# Side-chain requirements of a minibinder against an actinomycete transcriptional regulator

The target is a transcriptional regulator from Actinomycetes, or possibly one domain of it: MSDYENVCLIRGDQGRAIRSLLDRIADKWTLLVIATLDDQRLRFTELQRRIPGVSQRMLSRTLMHLGRDGLVTRTAYAEVPPRVEYELTQTAKTLLPHAIALADWAVNNIVDEEPPASG

The starting design is a minibinder of 67 residues: MSRRRRMTEEEKEFARKLARLLKQLVELLMRIVEKGGIVSEEDAEEYDRLHKEIKEEWRRLEEAMSQ

Every structure and binding outcome described here is a computational prediction, and none comes from measurement.

The binder lays two helices across a largely helical site. Its first helix follows a nonpolar strip running from target Ile110 and Val107, past Ile100 and Leu96, to Leu31 and Ala35. Its connecting loop meets target Gln40, Arg50 and Pro52, and its second helix returns past target Lys28 toward Leu22 and Arg19. Each trial is compared with the parent sequence, meaning the best design at that point.

## 1. p.Trp58Arg

The mutation p.Trp58Arg, in the second helix, is predicted to be helpful. The tryptophan rests against target Arg19 and Leu22. Arginine keeps the Leu22 contact and adds a salt bridge to target Asp23. This pairing appears to outweigh both the nearby positive charge of target Arg19 and the loss of some loop contacts with target Arg50. The mutation is carried forward.

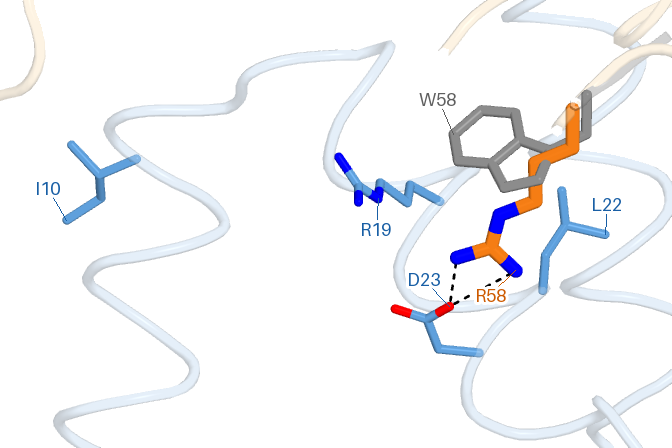
The site of p.Trp58Arg, with the old side chain in gray, the new one in orange, and target Ile10, Arg19, Leu22 and Asp23 in blue. Here and below, any dashes link polar atoms that lie close in one sampled model; only those that persist from model to model count as bonds in the text.

## 2. p.Ala44Met

Earlier in the same helix, p.Ala44Met is predicted to be helpful. Alanine reaches only target Pro52, whereas the longer, flexible methionine also reaches target Trp29 and Leu32, probably filling spare nonpolar space. Binder Val39 also recovers a backbone hydrogen bond to target Arg50. Met44 joins the parent sequence.

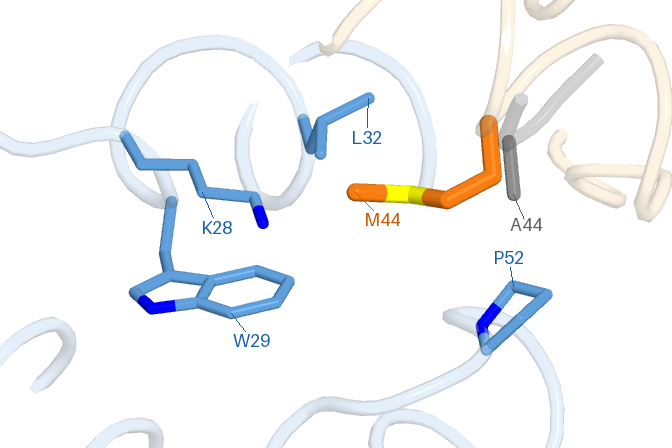
The mutation p.Ala44Met beside target Lys28, Trp29, Leu32 and Pro52.

## 3. p.Leu25Ile + p.Val26Leu + p.Leu29Ala

The first-helix combination p.Leu25Ile + p.Val26Leu + p.Leu29Ala is predicted to be helpful. Binder position 25 exchanges its contact with target Ile25 for one with Leu31. Binder Leu26 retains target Ala99 and Ile100 and extends to Leu31 and Leu96, while binder Ala29 gives up target Leu32 and Ala35 but stays against Leu31 and Leu96.

Positions 26 and 29 lie about a helical turn apart, so shrinking one may make room for enlarging the other. Binder His51 also gains a hydrogen bond to the backbone of target Ala26. No mutation can be credited individually, and all three are kept.

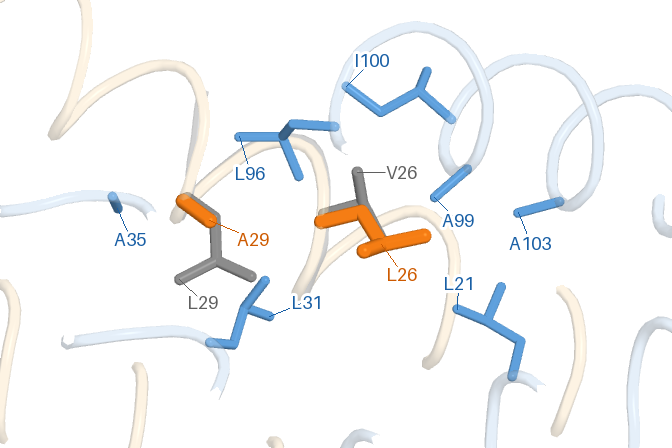
The mutations p.Val26Leu + p.Leu29Ala among target Leu31, Ala35, Leu96, Ala99 and Ile100.

## 4. p.Glu11Asp + p.Tyr47Val + p.Ile54Arg

Together, p.Glu11Asp + p.Tyr47Val + p.Ile54Arg are predicted to be very harmful. Binder Tyr47 hydrogen-bonds to the backbone of target Lys28 and lies against Lys28, Leu31 and Leu32. Valine, short and without a hydroxyl, retains only the packing against Lys28. Binder Arg54 gains a salt bridge to target Asp23, but the binder shifts and loses contacts with target Ile18, Leu21 and Leu22. Binder position 11 has no stable contact in either form. Losing the tyrosine is a plausible cause, though it is not tested alone. The set is discarded.

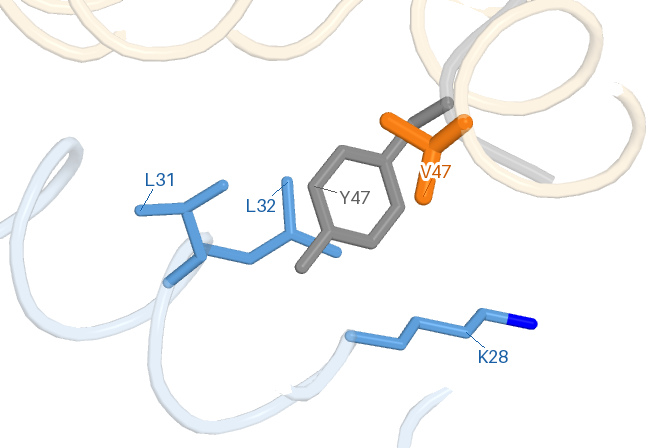
The mutation p.Tyr47Val facing target Lys28, Leu31 and Leu32.

## 5. p.Lys12Arg + p.Arg20Lys + p.Met30Gln

The set p.Lys12Arg + p.Arg20Lys + p.Met30Gln, all in the first helix, is predicted to be harmless, with no clear gain. Binder Arg12 forms a salt bridge to target Glu113, binder Lys20 preserves the contact with target Val107, and binder Gln30 keeps target Leu96 and Ile100 while losing Pro97. These effects could be individually small or could cancel. The parent sequence stands.

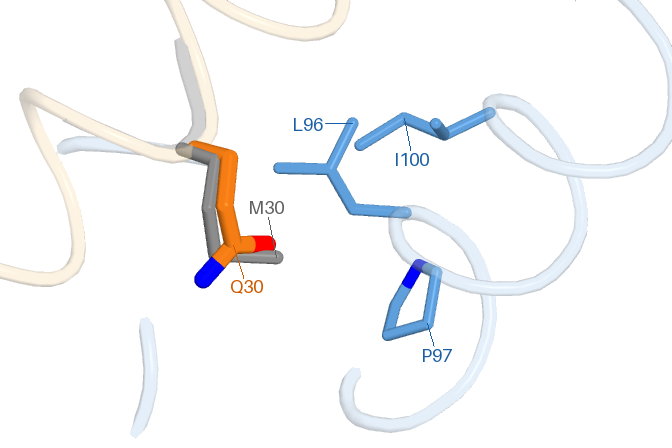
The mutation p.Met30Gln next to target Leu96, Pro97 and Ile100.

## 6. p.Met30Gln

On its own, p.Met30Gln is predicted to be neutral. The contact with target Pro97 again disappears, while those with Leu96 and Ile100 persist. Glutamine is close to methionine in length, and its methylene groups presumably supply enough nonpolar surface here. Methionine is retained.

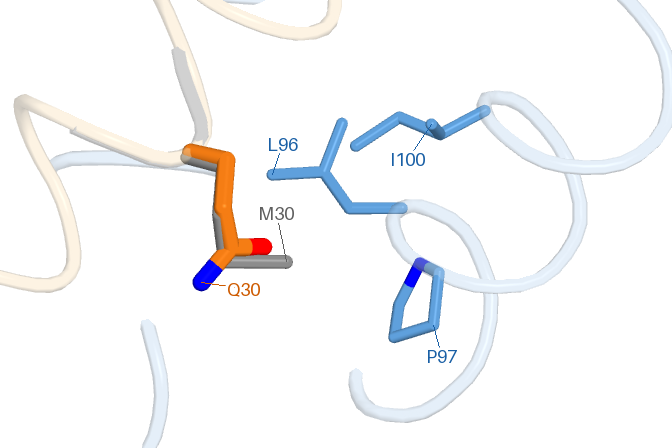
Target Leu96, Pro97 and Ile100 around p.Met30Gln.

## 7. p.Lys12Arg

Taken singly, p.Lys12Arg is predicted to be harmless but of no benefit. Lysine only grazes target Ile110 and Asp112, and arginine only grazes Ile110. The salt bridge of trial 5 does not recur, suggesting a peripheral position with no fixed partner. The mutation is not adopted.

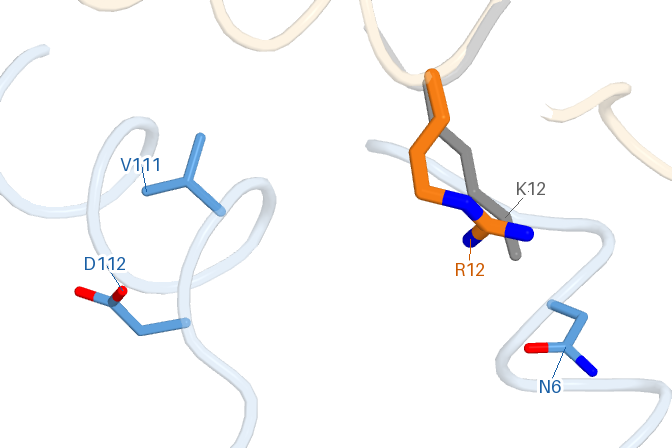
The mutation p.Lys12Arg near target Asn6, Val111 and Asp112.

## 8. p.Arg4Asn + p.Glu9Arg + p.Val33Ala

A neutral outcome is predicted for p.Arg4Asn + p.Glu9Arg + p.Val33Ala. Binder position 4, in the opening loop, merely brushes the target before and after, and position 9 has no lasting contact. Late in the first helix, alanine meets target Ala35 and Asp38 just as valine does, which may explain why the smaller side chain suffices. The connecting loop gains contacts with target Thr36 and Arg50 without net benefit, and the parent sequence is unchanged.

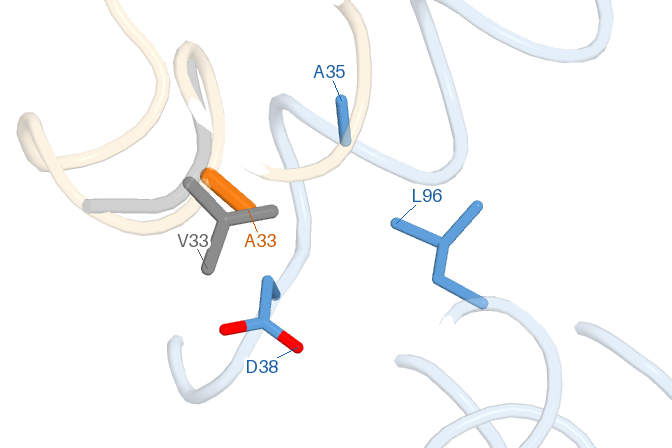
The mutation p.Val33Ala with target Ala35, Asp38 and Leu96.

## 9. p.Met1Ile + p.Leu26Phe + p.Ile32His

The combination p.Met1Ile + p.Leu26Phe + p.Ile32His is predicted to be severely harmful. Binder Phe26 reaches target Ile25 and Ala26 but loses Leu96, and binder His32 scarcely meets target Ala35, against which isoleucine sits. Binder position 1 remains unengaged. The binder moves, and its Leu18 and Leu22 lose contacts around target Ile18, Leu21 and Leu22. A rigid ring at position 26 may be too bulky, although the more polar histidine could also contribute. None of the mutations is kept.

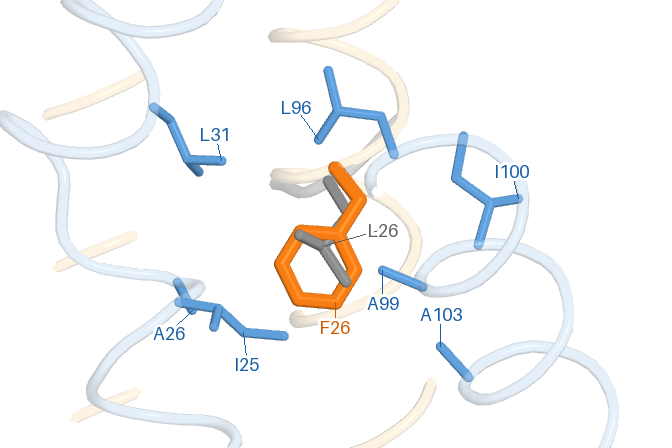
The mutation p.Leu26Phe among target Ile25, Ala26, Leu31, Leu96, Ala99 and Ile100.

## 10. p.Lys23Asn + p.Met30Trp + p.Arg58Phe

Spanning both helices, p.Lys23Asn + p.Met30Trp + p.Arg58Phe is predicted to be very harmful. The shorter Asn23 loses the salt bridge to target Asp104, and binder Phe58 loses both the bridge to target Asp23 and the contact with Leu22. Binder Trp30 meets the same target residues as methionine, though its bulk might disturb the fit, and binder Leu18 and Leu22 again lose contacts. Removal of the charge pairs is a reasonable explanation, consistent with trial 1, but the effects cannot be separated. The parent sequence is retained.

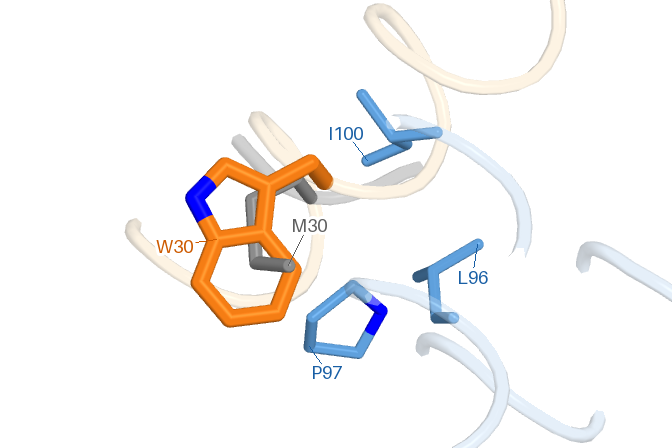
The mutation p.Met30Trp against target Leu96, Pro97 and Ile100.

## 11. p.Ile38Val

In the connecting loop, p.Ile38Val is predicted to be neutral. Neither side chain holds a stable contact with the target, so removing one carbon probably matters little. Isoleucine stays.

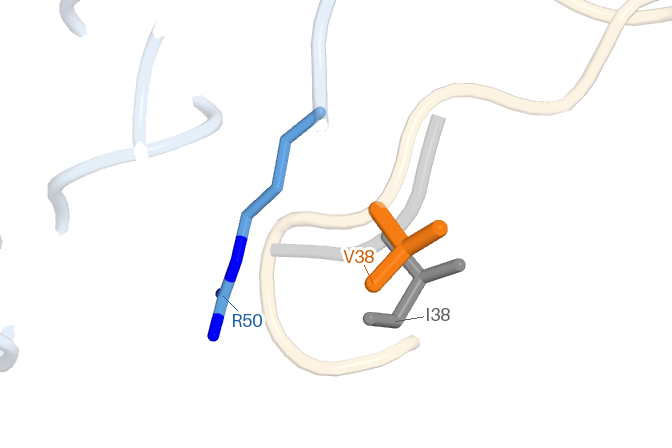
The mutation p.Ile38Val near target Arg50.

## 12. p.Glu11Ala + p.Leu22Lys + p.Leu26Tyr

The first-helix set p.Glu11Ala + p.Leu22Lys + p.Leu26Tyr is predicted to be harmful. Binder Leu22 nestles among target Ile18, Leu21, Leu22 and Ala103, whereas lysine keeps only a marginal contact with Ala103, as might be expected of a charge facing a nonpolar patch. Binder Tyr26 adds target Ile25 and Ala103 to the partners of leucine, yet the binder shifts, as it does in the variant carrying Phe26. Binder position 11 stays out of contact. Either the charge or the ring could be responsible, and the set is dropped.

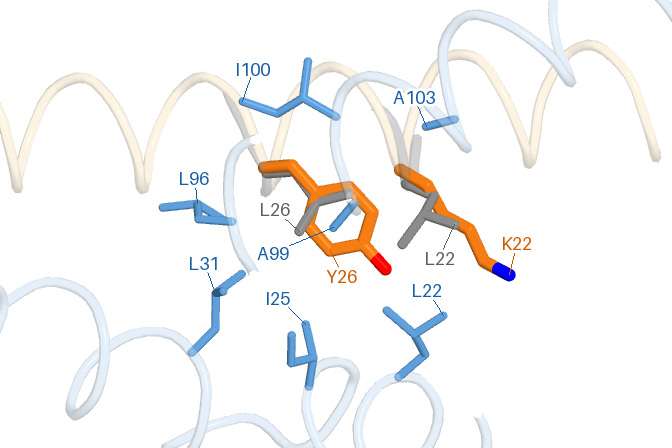
The mutations p.Leu22Lys + p.Leu26Tyr with target Leu22, Ile25, Leu31, Ile100 and Ala103.

## 13. p.Glu9Arg

The charge reversal p.Glu9Arg, early in the first helix, is predicted to be harmless, without improving the design. Neither residue engages the target consistently. Binder Lys12 gains a salt bridge to target Glu113, which, as in trial 5, brings no evident advantage. Glutamate is kept.

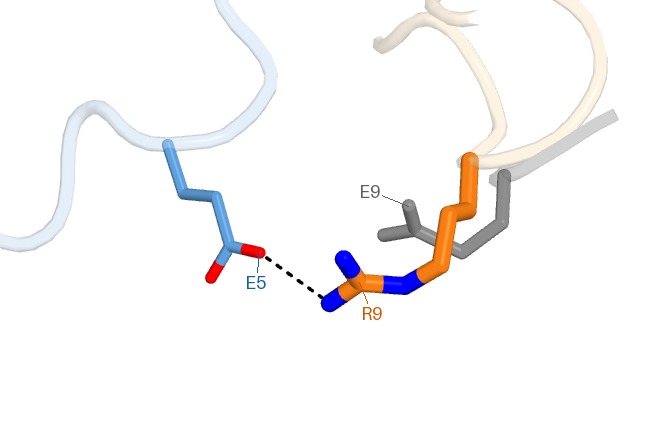
The mutation p.Glu9Arg and target Glu5.

## 14. p.Arg6Pro

For p.Arg6Pro, the predicted effect is neutral. Neither side chain has a persistent target partner. Proline often disrupts helices, but this position lies in the loop before the first helix, which probably explains the tolerance. The parent sequence remains in place.

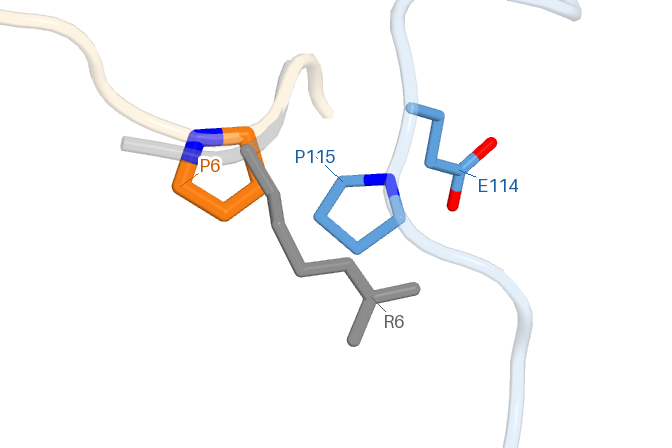
The mutation p.Arg6Pro near target Glu114 and Pro115.

## 15. p.Arg20Lys

By itself, p.Arg20Lys is predicted to be neutral. Both residues rest against target Val107 from the first helix, presumably through the aliphatic portions of their side chains. The exchange is not carried forward.

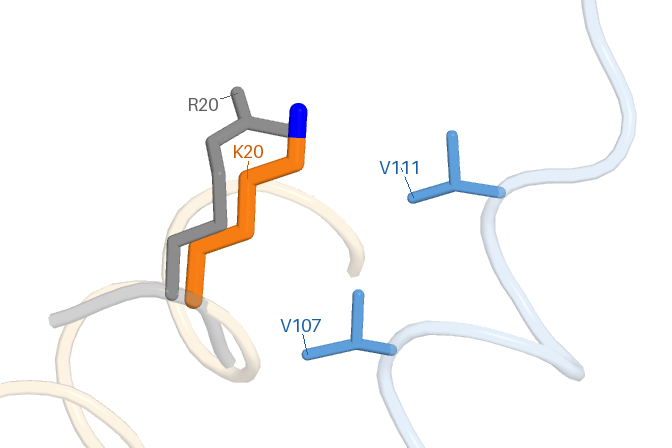
The mutation p.Arg20Lys beside target Val107 and Val111.

## 16. p.Glu13Arg

The first-helix mutation p.Glu13Arg is predicted to be harmless, though no better than the parent sequence. The position makes no lasting target contact with either charge, which likely accounts for its indifference. It is not adopted.

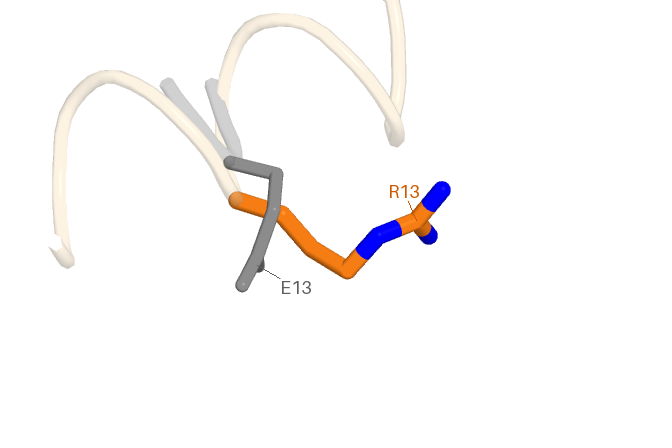
The mutation p.Glu13Arg, with no target residue close enough to be drawn.

## The resulting design and what the target favors

The best design is that of trial 3, carrying p.Leu25Ile + p.Val26Leu + p.Leu29Ala + p.Ala44Met + p.Trp58Arg. It is predicted to bind far better than the starting design, and its interface is modelled with confidence.

Its sequence is: MSRRRRMTEEEKEFARKLARLLKQILELAMRIVEKGGIVSEEDMEEYDRLHKEIKEERRRLEEAMSQ

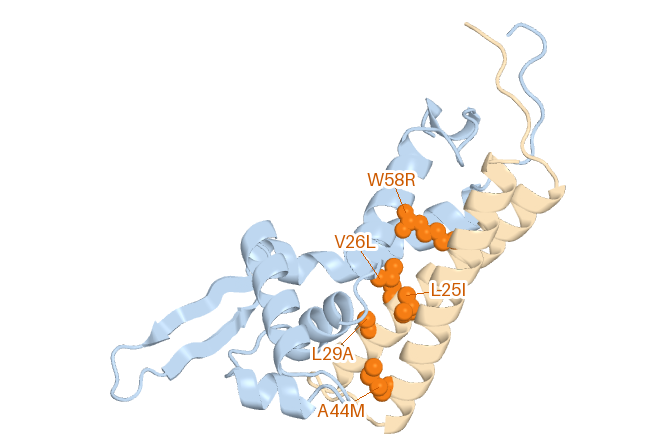
The final complex, with the target in pale blue, the binder in pale orange, and side chains that differ from the start as orange spheres.

Along the binder's first helix, the predictions favor an aliphatic face. Binder Leu22 covers target Ile18, Leu21, Leu22 and Ala103, while binder Ile25, Leu26 and Ala29, supported only as a group, fit around target Leu31 and Leu96. On the second helix they favor a long nonpolar residue at position 44, reaching target Trp29 and Leu32, and arginine at 58, pairing with target Asp23. The favored design also keeps binder Tyr47 and His51 hydrogen-bonded to the target backbone, and salt bridges from binder Lys23 and Asp48 to target Asp104 and Lys28, respectively.

Binder positions 4, 6, 9, 12, 13 and 38 tolerate the substitutions tried, as does the interface for lysine at 20, glutamine at 30 and alanine at 33. The changes to avoid are inferred from combined mutations, so each is only a suspect: aromatic rings at 26, a charge at 22, a small residue at 47, and removal of the positive charges at 23 and 58. Binder Trp30, His32 and Arg54 also occur only in disfavored sets. Every variant predicted to be harmful loses packing around target Ile18, Leu21 and Leu22, so the predictions favor keeping that patch covered over adding contacts at the periphery.